The target is the dynein heavy chain coiled coil stalk domain-containing protein of Puccinia striiformis.

Target sequence: MSVTQSITKKKEADFKLNQILDGCQEAELKQKDLIQIQADLEHQRSFISKCSSVVIRDLADAEPAIKEAQAAVRNIEKRHLKELGTMGSPHEGVKLVMQSVCTILGRGTEDWKAMQGILRNNNFITSIMNFDTAKKVDHALCEKMNNNSLNLPSFNFDSIIQASNAGGPLCKWVIAQVKFSET

Starting minibinder sequence: SNEEALAYMRRIDYFLAKRMMKELGVPLDAEFLKEFQDKLEAAKSPEEIQKVFEEVAQKIFAMAQ

Computed backbone of the complex, before any changes:
Amino acid sequence: MSVTQSITKKKEADFKLNQILDGCQEAELKQKDLIQIQADLEHQRSFISKCSSVVIRDLADAEPAIKEAQAAVRNIEKRHLKELGTMGSPHEGVKLVMQSVCTILGRGTEDWKAMQGILRNNNFITSIMNFDTAKKVDHALCEKMNNNSLNLPSFNFDSIIQASNAGGPLCKWVIAQVKFSET
Amino acid sequence: SNEEALAYMRRIDYFLAKRMMKELGVPLDAEFLKEFQDKLEAAKSPEEIQKVFEEVAQKIFAMAQ
Repeated sequence: MSVTQSITKKKEADFKLNQILDGCQEAELKQKDLIQIQADLEHQRSFISKCSSVVIRDLADAEPAIKEAQAAVRNIEKRHLKELGTMGSPHEGVKLVMQSVCTILGRGTEDWKAMQGILRNNNFITSIMNFDTAKKVDHALCEKMNNNSLNLPSFNFDSIIQASNAGGPLCKWVIAQVKFSET
Repeated sequence: SNEEALAYMRRIDYFLAKRMMKELGVPLDAEFLKEFQDKLEAAKSPEEIQKVFEEVAQKIFAMAQ
């Protein structure tokens, strides 16, 4: 082997060694990036899992109140519903309950007589029984109900039932709908 | 029924997104939530619902940064 061939082989070996070292360094940097990405994804997964557990629990805790309110509305005596439907000058709290019910159902609230027409419709109770809170009570509606109705101390079953036997269960249903949607 | 199960999945994902926004300090924008709810209602399978949620979750994390 000539001296020239030996020098050429040494230069080729040095070049290959540097290529291997550069590749190892790139692989180490990529591994660090992958470890960080994996840690970020695991943090996100853990966060979503914690939030999911809370949501499932809170909805399960809120569901009995919806069922109880629906049962109270279903059990409104026909004579009490008729009393509300023919009431000429409603107590302010009773009017507010009907405005709240009609607002949640997506109906008009411009005057008492129009709302009494909604109440007298054969489908009124069925509309309440079949109401899908998750679909129909959005954030804006929830804020409106809290600011206009639920913020009043007298907006509760015990107060409203003194003015209307049908109004009490309807008030209970309104409160249950808003509280469920806030979960 | 299949429709009841899908409705339950959509409900959980809607409230889950709201909870995530609250915990991350992202404002509860009504238009954002309405668009999300419309996409959930358009999704007709568990796989489609999951994809809609994953997209919204990524947007929520990005808004939190």

All structures and binding effects described here are computational predictions, not experimental measurements.

## Mutant 1: Phe53Met

With Phe53Met, predicted binding stays level, and the starting design is retained. Phe53, in the binder's third helix, rests against target Ile48, whereas methionine makes no lasting target contact. This hydrophobic contact appears dispensable.

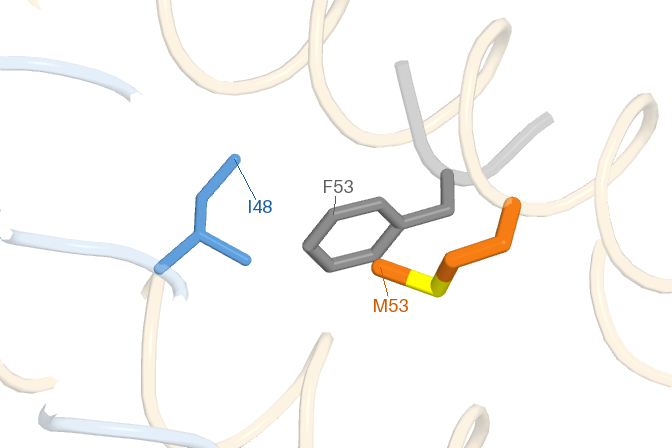
Phe53Met near target Ile48, with the old side chain gray, the new one orange and target residues blue. Dashes in these pictures mark polar contacts in a single prediction; only those that persist from model to model count as bonds in the text.

## Mutant 2: Arg19Lys/Leu24Ala

According to the model, Arg19Lys/Leu24Ala leaves binding essentially unaffected and is not adopted. In the first helix, lysine keeps arginine's packing against target Cys51, Val54 and Val55 but loses the salt bridge to Asp58. Alanine only grazes target Phe47, which leucine covered. Binder Glu23 gains contact with target Cys51, possibly compensating.

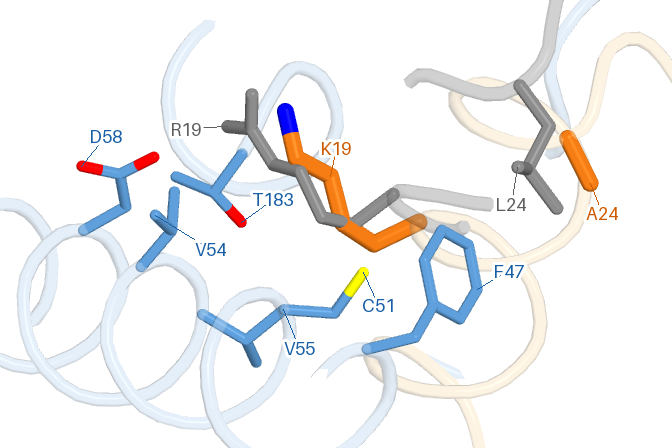
Arg19Lys/Leu24Ala with target Phe47, Cys51, Val54, Val55 and Asp58.

## Mutant 3: Arg11Glu/Gln37Arg

The Arg11Glu/Gln37Arg mutant is predicted to be a better binder and becomes the best design so far. In the first helix, Arg11 lay against target Ala134 and Phe180, while glutamate just brushes Leu59 and Phe180. In the second, position 37 shifts its hydrogen bond from the backbone of target Ala134 to that of Lys135. Binder Gln58 also gains a hydrogen bond to target Gln44. Neither edit can be credited alone.

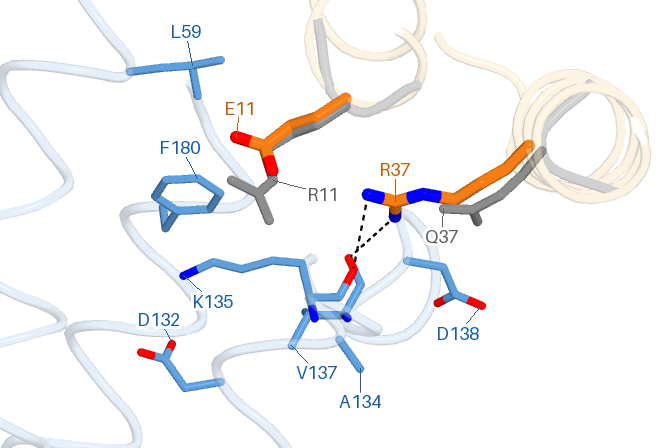
Arg11Glu/Gln37Arg with target Leu59, Ala134, Lys135 and Phe180.

## Mutant 4: Glu11Asp/Phe15Asp

Set against the best design so far, Glu11Asp/Phe15Asp is predicted to be far worse and is discarded. No reliable binding arrangement emerges. Binder Phe15 sat among target Val55, Leu59, Phe180, Ser181 and Thr183. Burying a carboxylate in this largely nonpolar site is probably costly, although the shortening of Glu11 may contribute.

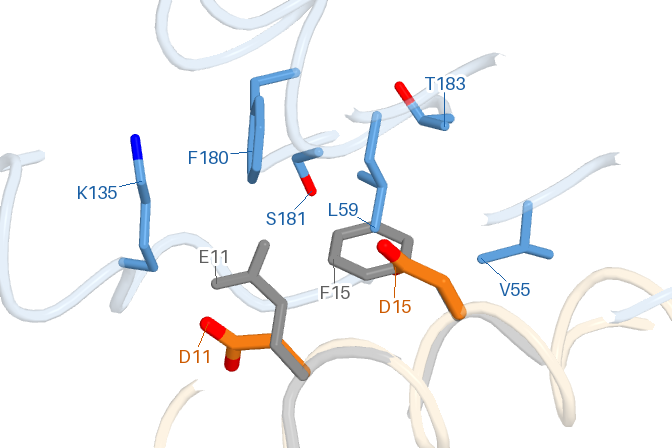
Glu11Asp/Phe15Asp laid onto the earlier pose, with target Val55, Leu59 and Phe180.

## Mutant 5: Leu24Tyr/Ala30Tyr

Given Leu24Tyr/Ala30Tyr, predicted binding drops, and the pair is dropped. Tyr24 still meets target Phe47, and Tyr30, in the second helix, leans on target His139, which alanine scarcely reached. However, binder Lys22 and Leu28 lose hydrogen bonds to target Glu182 and His139, respectively, and binder Phe15 leaves target Ser181. The added bulk may displace neighboring contacts.

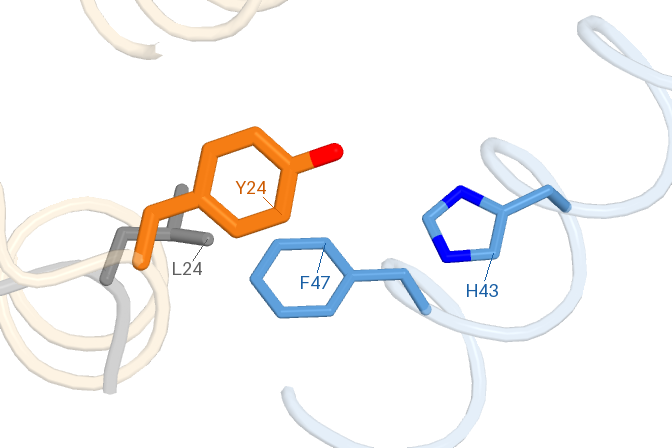
Leu24Tyr with target His43 and Phe47.

## Mutant 6: Leu28Glu

In the model, Leu28Glu decreases binding and is not kept. This loop residue still touches target His139, but its backbone hydrogen bond to that residue disappears. Binder Lys18 and Lys22 also lose their bonds to the backbone of target Ser181 and Glu182. A charge here may unsettle the loop and adjoining helix.

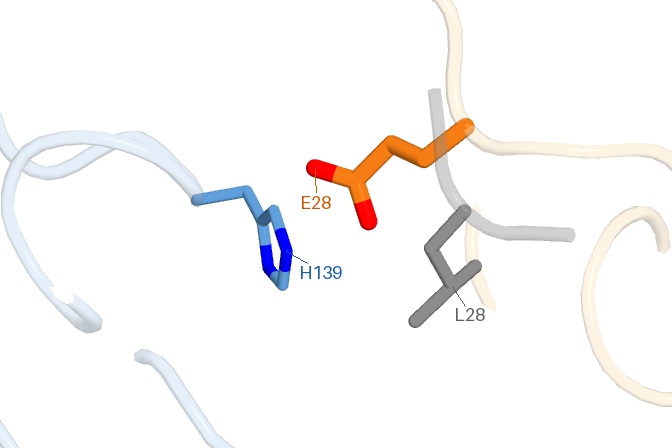
Leu28Glu beside target His139.

## Mutant 7: Ala30Asp

Ala30Asp gives a better predicted binder than the best design so far and is carried forward. Alanine hardly reached target His139 and Ala140, whereas aspartate hydrogen-bonds to the backbone of both and lies against Asp138 and His139. A short carboxylate suits exposed backbone amides at a helix start. These bonds apparently outweigh the like charge of target Asp138 and the contacts that binder Leu28 and Leu33 lose with His139.

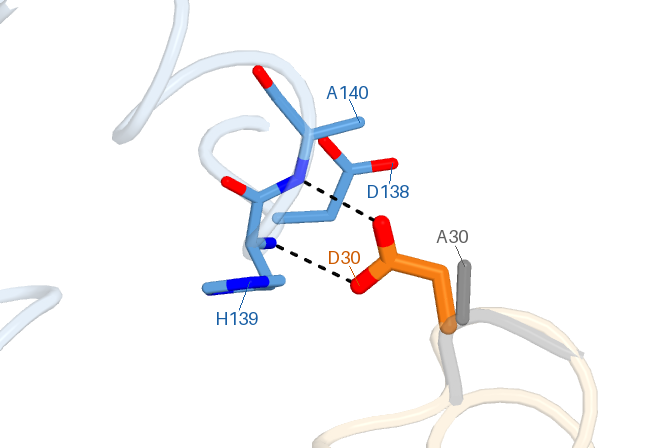
Ala30Asp with target Asp138, His139 and Ala140, the old binder laid onto the new pose.

## Mutant 8: Glu11Asp/Phe61Glu

For Glu11Asp/Phe61Glu, the prediction is worse binding, so neither edit stays. Phe61, in the third helix, covered target Gln44, Phe47 and Ile48; glutamate hydrogen-bonds to Gln44 but abandons the two hydrophobic residues. Asp11 gives up target Leu59 and merely skims Ala134. Binder Met20 and Phe53 also lose packing. Reduced nonpolar contact is a plausible cause, though the edits are not separated.

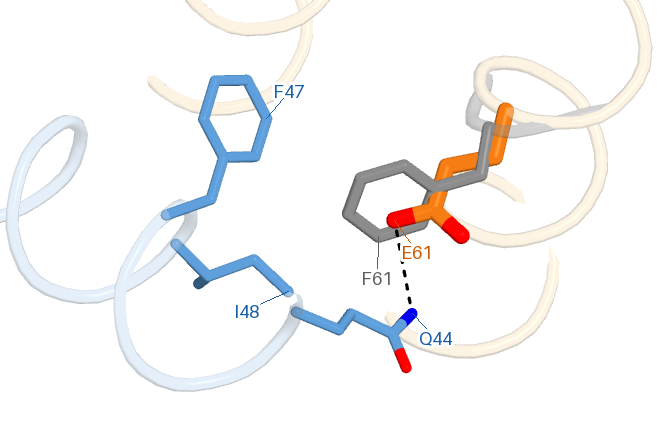
Phe61Glu with target Gln44, Phe47 and Ile48.

## Mutant 9: Glu11Ala

With Glu11Ala, predicted binding falls, and glutamate is retained. Glu11 lay against target Leu59, close to the like-charged Glu63. Alanine removes that repulsion but holds no target contact, and binder Phe15 exchanges target Thr183 for Ala134. Side-chain reach may matter more here than the nearby charge.

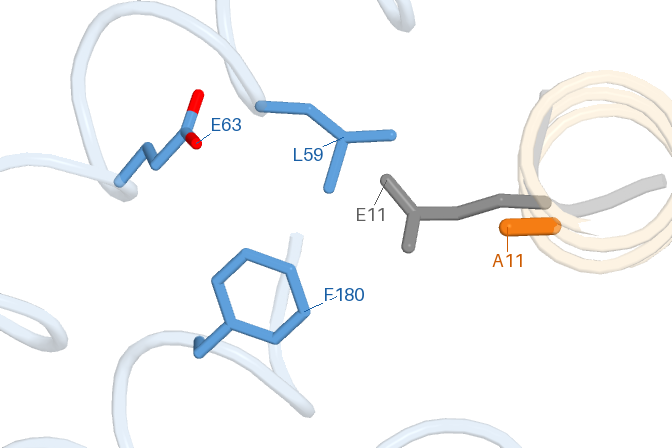
Glu11Ala with target Leu59, Glu63 and Phe180.

## Mutant 10: Lys18His/Leu24Thr

According to the model, Lys18His/Leu24Thr greatly decreases binding and is rejected. The complex cannot be placed with confidence. Binder Lys18 had hydrogen-bonded to the backbone of target Ser181, and Leu24 had contacted target Phe47. Histidine may lack lysine's reach, and β-branched threonine is a poor helix former, but their effects cannot be disentangled.

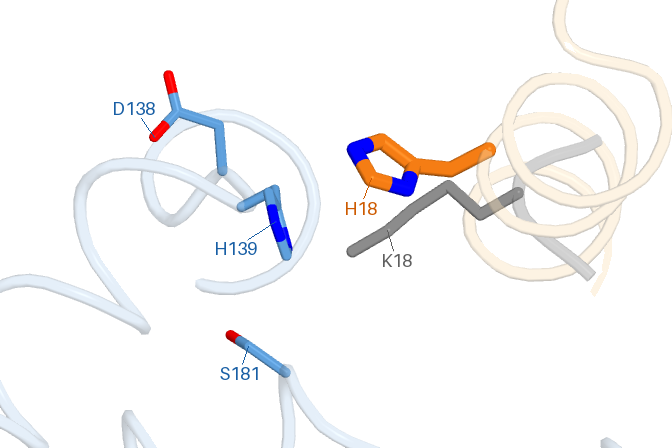
Lys18His with target Asp138, His139 and Ser181.

## Mutant 11: Leu28Met

The Leu28Met mutant is predicted to bind about as well as the best design so far and is not adopted. Methionine preserves the contact with target His139, while binder Lys22 loses its bond to target Glu182. Together with Leu28Glu, this suggests a preference for a nonpolar residue here.

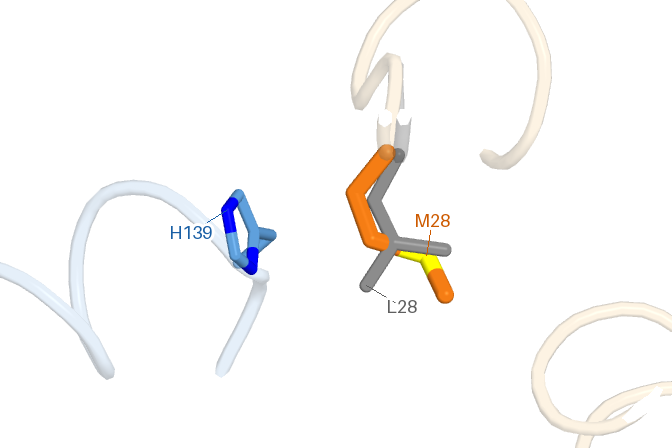
Leu28Met beside target His139.

## Mutant 12: Lys18Leu/Arg19Asn

Compared with the best design so far, Lys18Leu/Arg19Asn is far worse in prediction and is set aside. No dependable complex results. Leucine cannot replace lysine's hydrogen bond to target Ser181, and asparagine is probably too short to reproduce arginine's packing on target Cys51 and Val55 or to reach Asp58. Either change could be responsible.

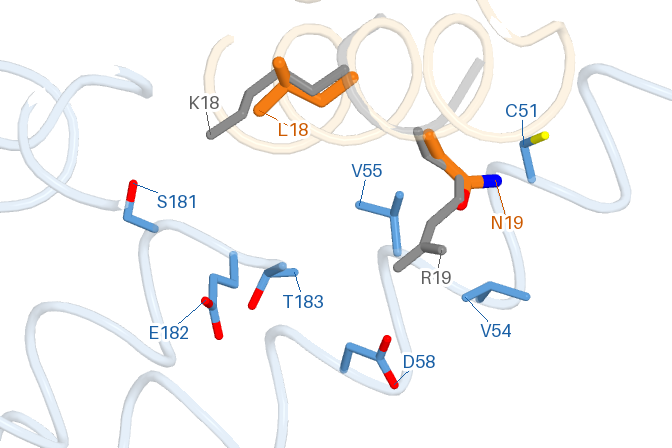
Lys18Leu/Arg19Asn laid onto the earlier pose, with target Cys51, Val55, Asp58 and Ser181.

## Mutant 13: Ile12Val

Given Ile12Val, predicted binding holds steady, and isoleucine stays. Both side chains reach from the first helix to target Ile56, so the extra carbon seems unnecessary.

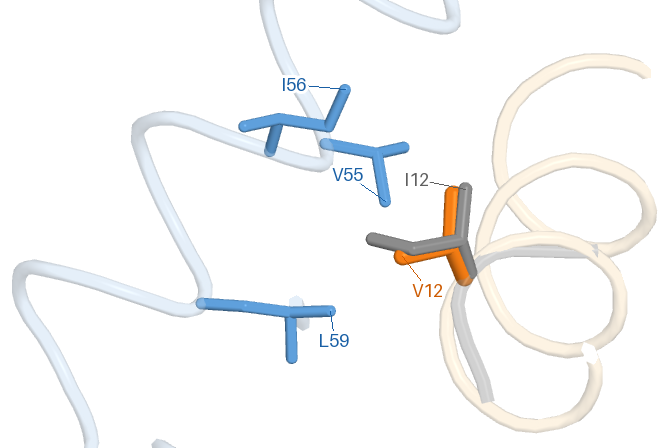
Ile12Val with target Val55, Ile56 and Leu59.

## Mutant 14: Arg37Phe

In the model, Arg37Phe leaves binding about the same and is not taken forward. Arginine here hydrogen-bonds to the backbone of target Ala134 and contacts Lys135, while phenylalanine lies against both. Added packing may offset the lost bond.

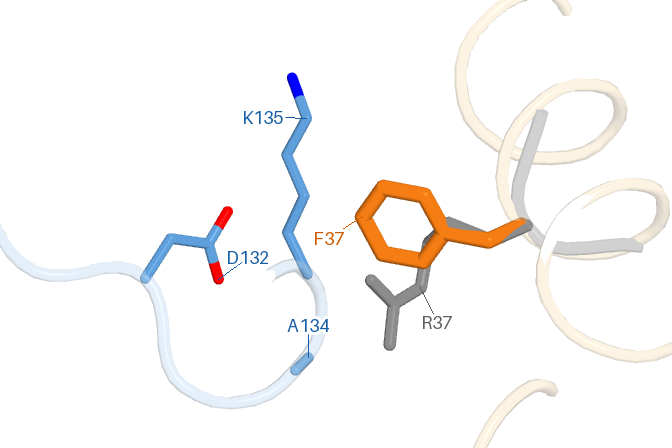
Arg37Phe with target Asp132, Ala134 and Lys135.

## Mutant 15: Phe15His

Phe15His is predicted to be a better binder and becomes the best design so far. Histidine keeps the ring contacts with target Val55, Leu59, Phe180, Ser181 and Thr183 and adds a hydrogen bond to the Thr183 backbone. Unlike aspartate, it can offer a polar group while remaining aromatic and uncharged, which may explain the gain. The improvement comes despite binder Arg19 losing its salt bridge to target Asp58.

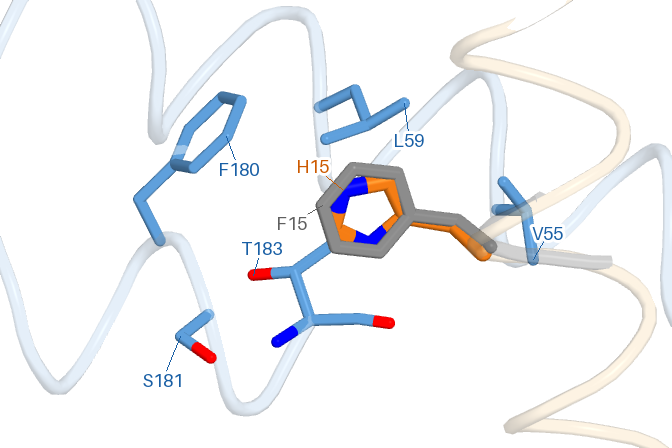
Phe15His with target Val55, Leu59, Phe180, Ser181 and Thr183.

## Mutant 16: Arg19Glu/Asp30Pro

For Arg19Glu/Asp30Pro, the prediction is far worse binding, and both edits are discarded. The model finds no convincing placement. Glutamate replaces the arginine lying along target Cys51, Val54 and Val55 and may be repelled by Asp58. Proline lacks the carboxylate that engaged the backbone of target His139 and Ala140. Their individual costs are unknown.

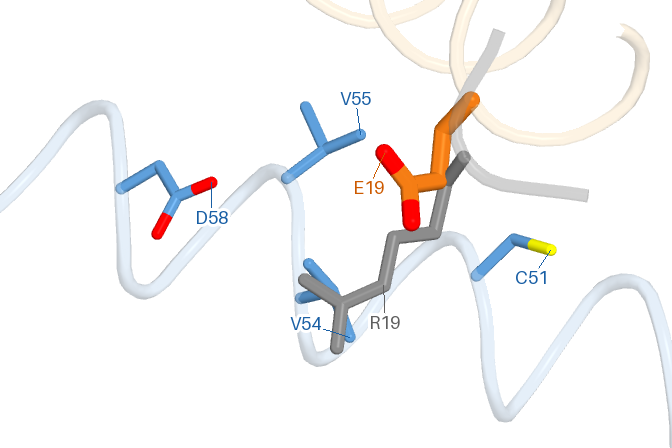
Arg19Glu with target Cys51, Val54, Val55 and Asp58.

## Mutant 17: Met20Gln

With Met20Gln, predicted binding drops sharply, so methionine remains. No trustworthy complex is obtained. Met20, in the first helix, nestled against target Phe47, Ile48 and Cys51. Glutamine is similar in length but polar, suggesting that this site depends on hydrophobicity.

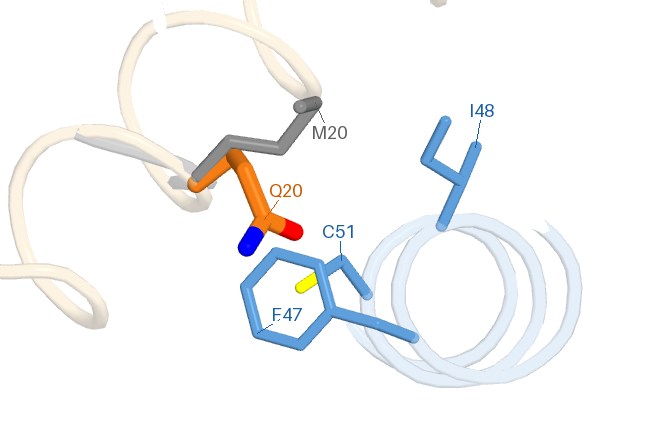
Met20Gln laid onto the earlier pose, with target Phe47, Ile48 and Cys51.

## Mutant 18: Glu41Met

According to the model, Glu41Met leaves binding roughly unchanged and is not adopted. Glu41, in the second helix, touched target Lys135, whereas methionine makes no persistent target contact. This interaction seems to contribute little.

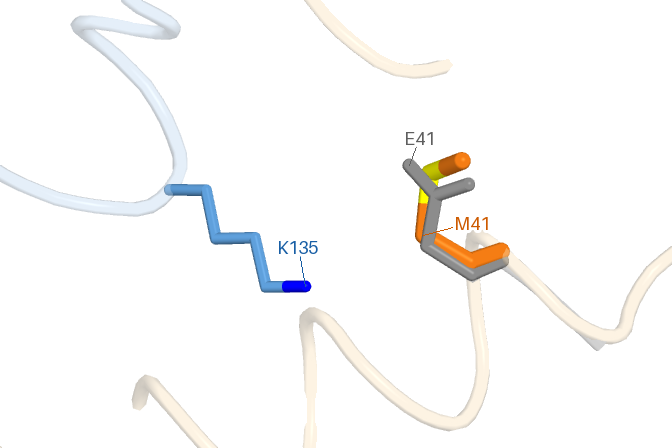
Glu41Met near target Lys135.

## Final design

The overall best is mutant 15, carrying Arg11Glu/Phe15His/Ala30Asp/Gln37Arg. It is predicted to bind far better than the starting design, with a confidently modelled interface.

Final sequence: SNEEALAYMREIDYHLAKRMMKELGVPLDDEFLKEFRDKLEAAKSPEEIQKVFEEVAQKIFAMAQ

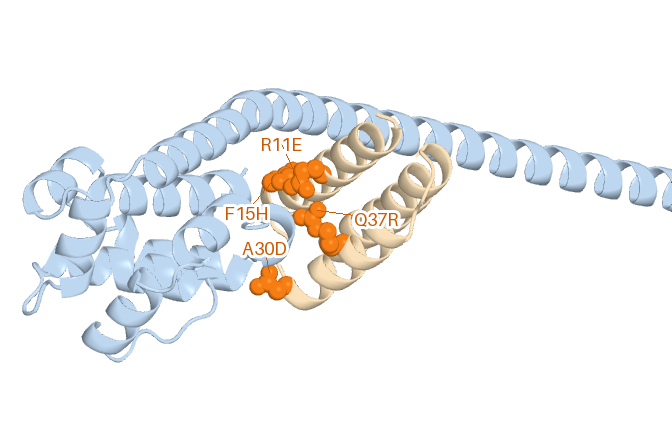
The final complex, with the target pale blue, the binder pale orange and side chains that differ from the start as orange spheres.

The predictions favor a binder that covers the target's hydrophobic helical face. Binder Met20, Leu24 and Phe61 gather around target Phe47, while Leu16 contacts target Cys51 and Ile12 contacts Ile56. Position 20 most clearly needs a nonpolar side chain. Position 15 favors a ring against target Val55, Leu59 and Phe180, preferably histidine, which also bonds to Thr183.

Around this core, the predictions favor hydrogen bonds to the target backbone: binder Asp30 to His139 and Ala140, and probably Lys18 to Ser181. Long side chains appear to suit binder positions 11 and 19, though the salt bridge from 19 seems optional. Positions 12, 37, 41 and 53 tolerate the single edits tried.

The predictions argue against glutamine at binder position 20, glutamate at 28 and alanine at 11. On less direct evidence from paired edits, they also disfavor acids at 15, 19 and 61, replacing Lys18, and tyrosines at both 24 and 30.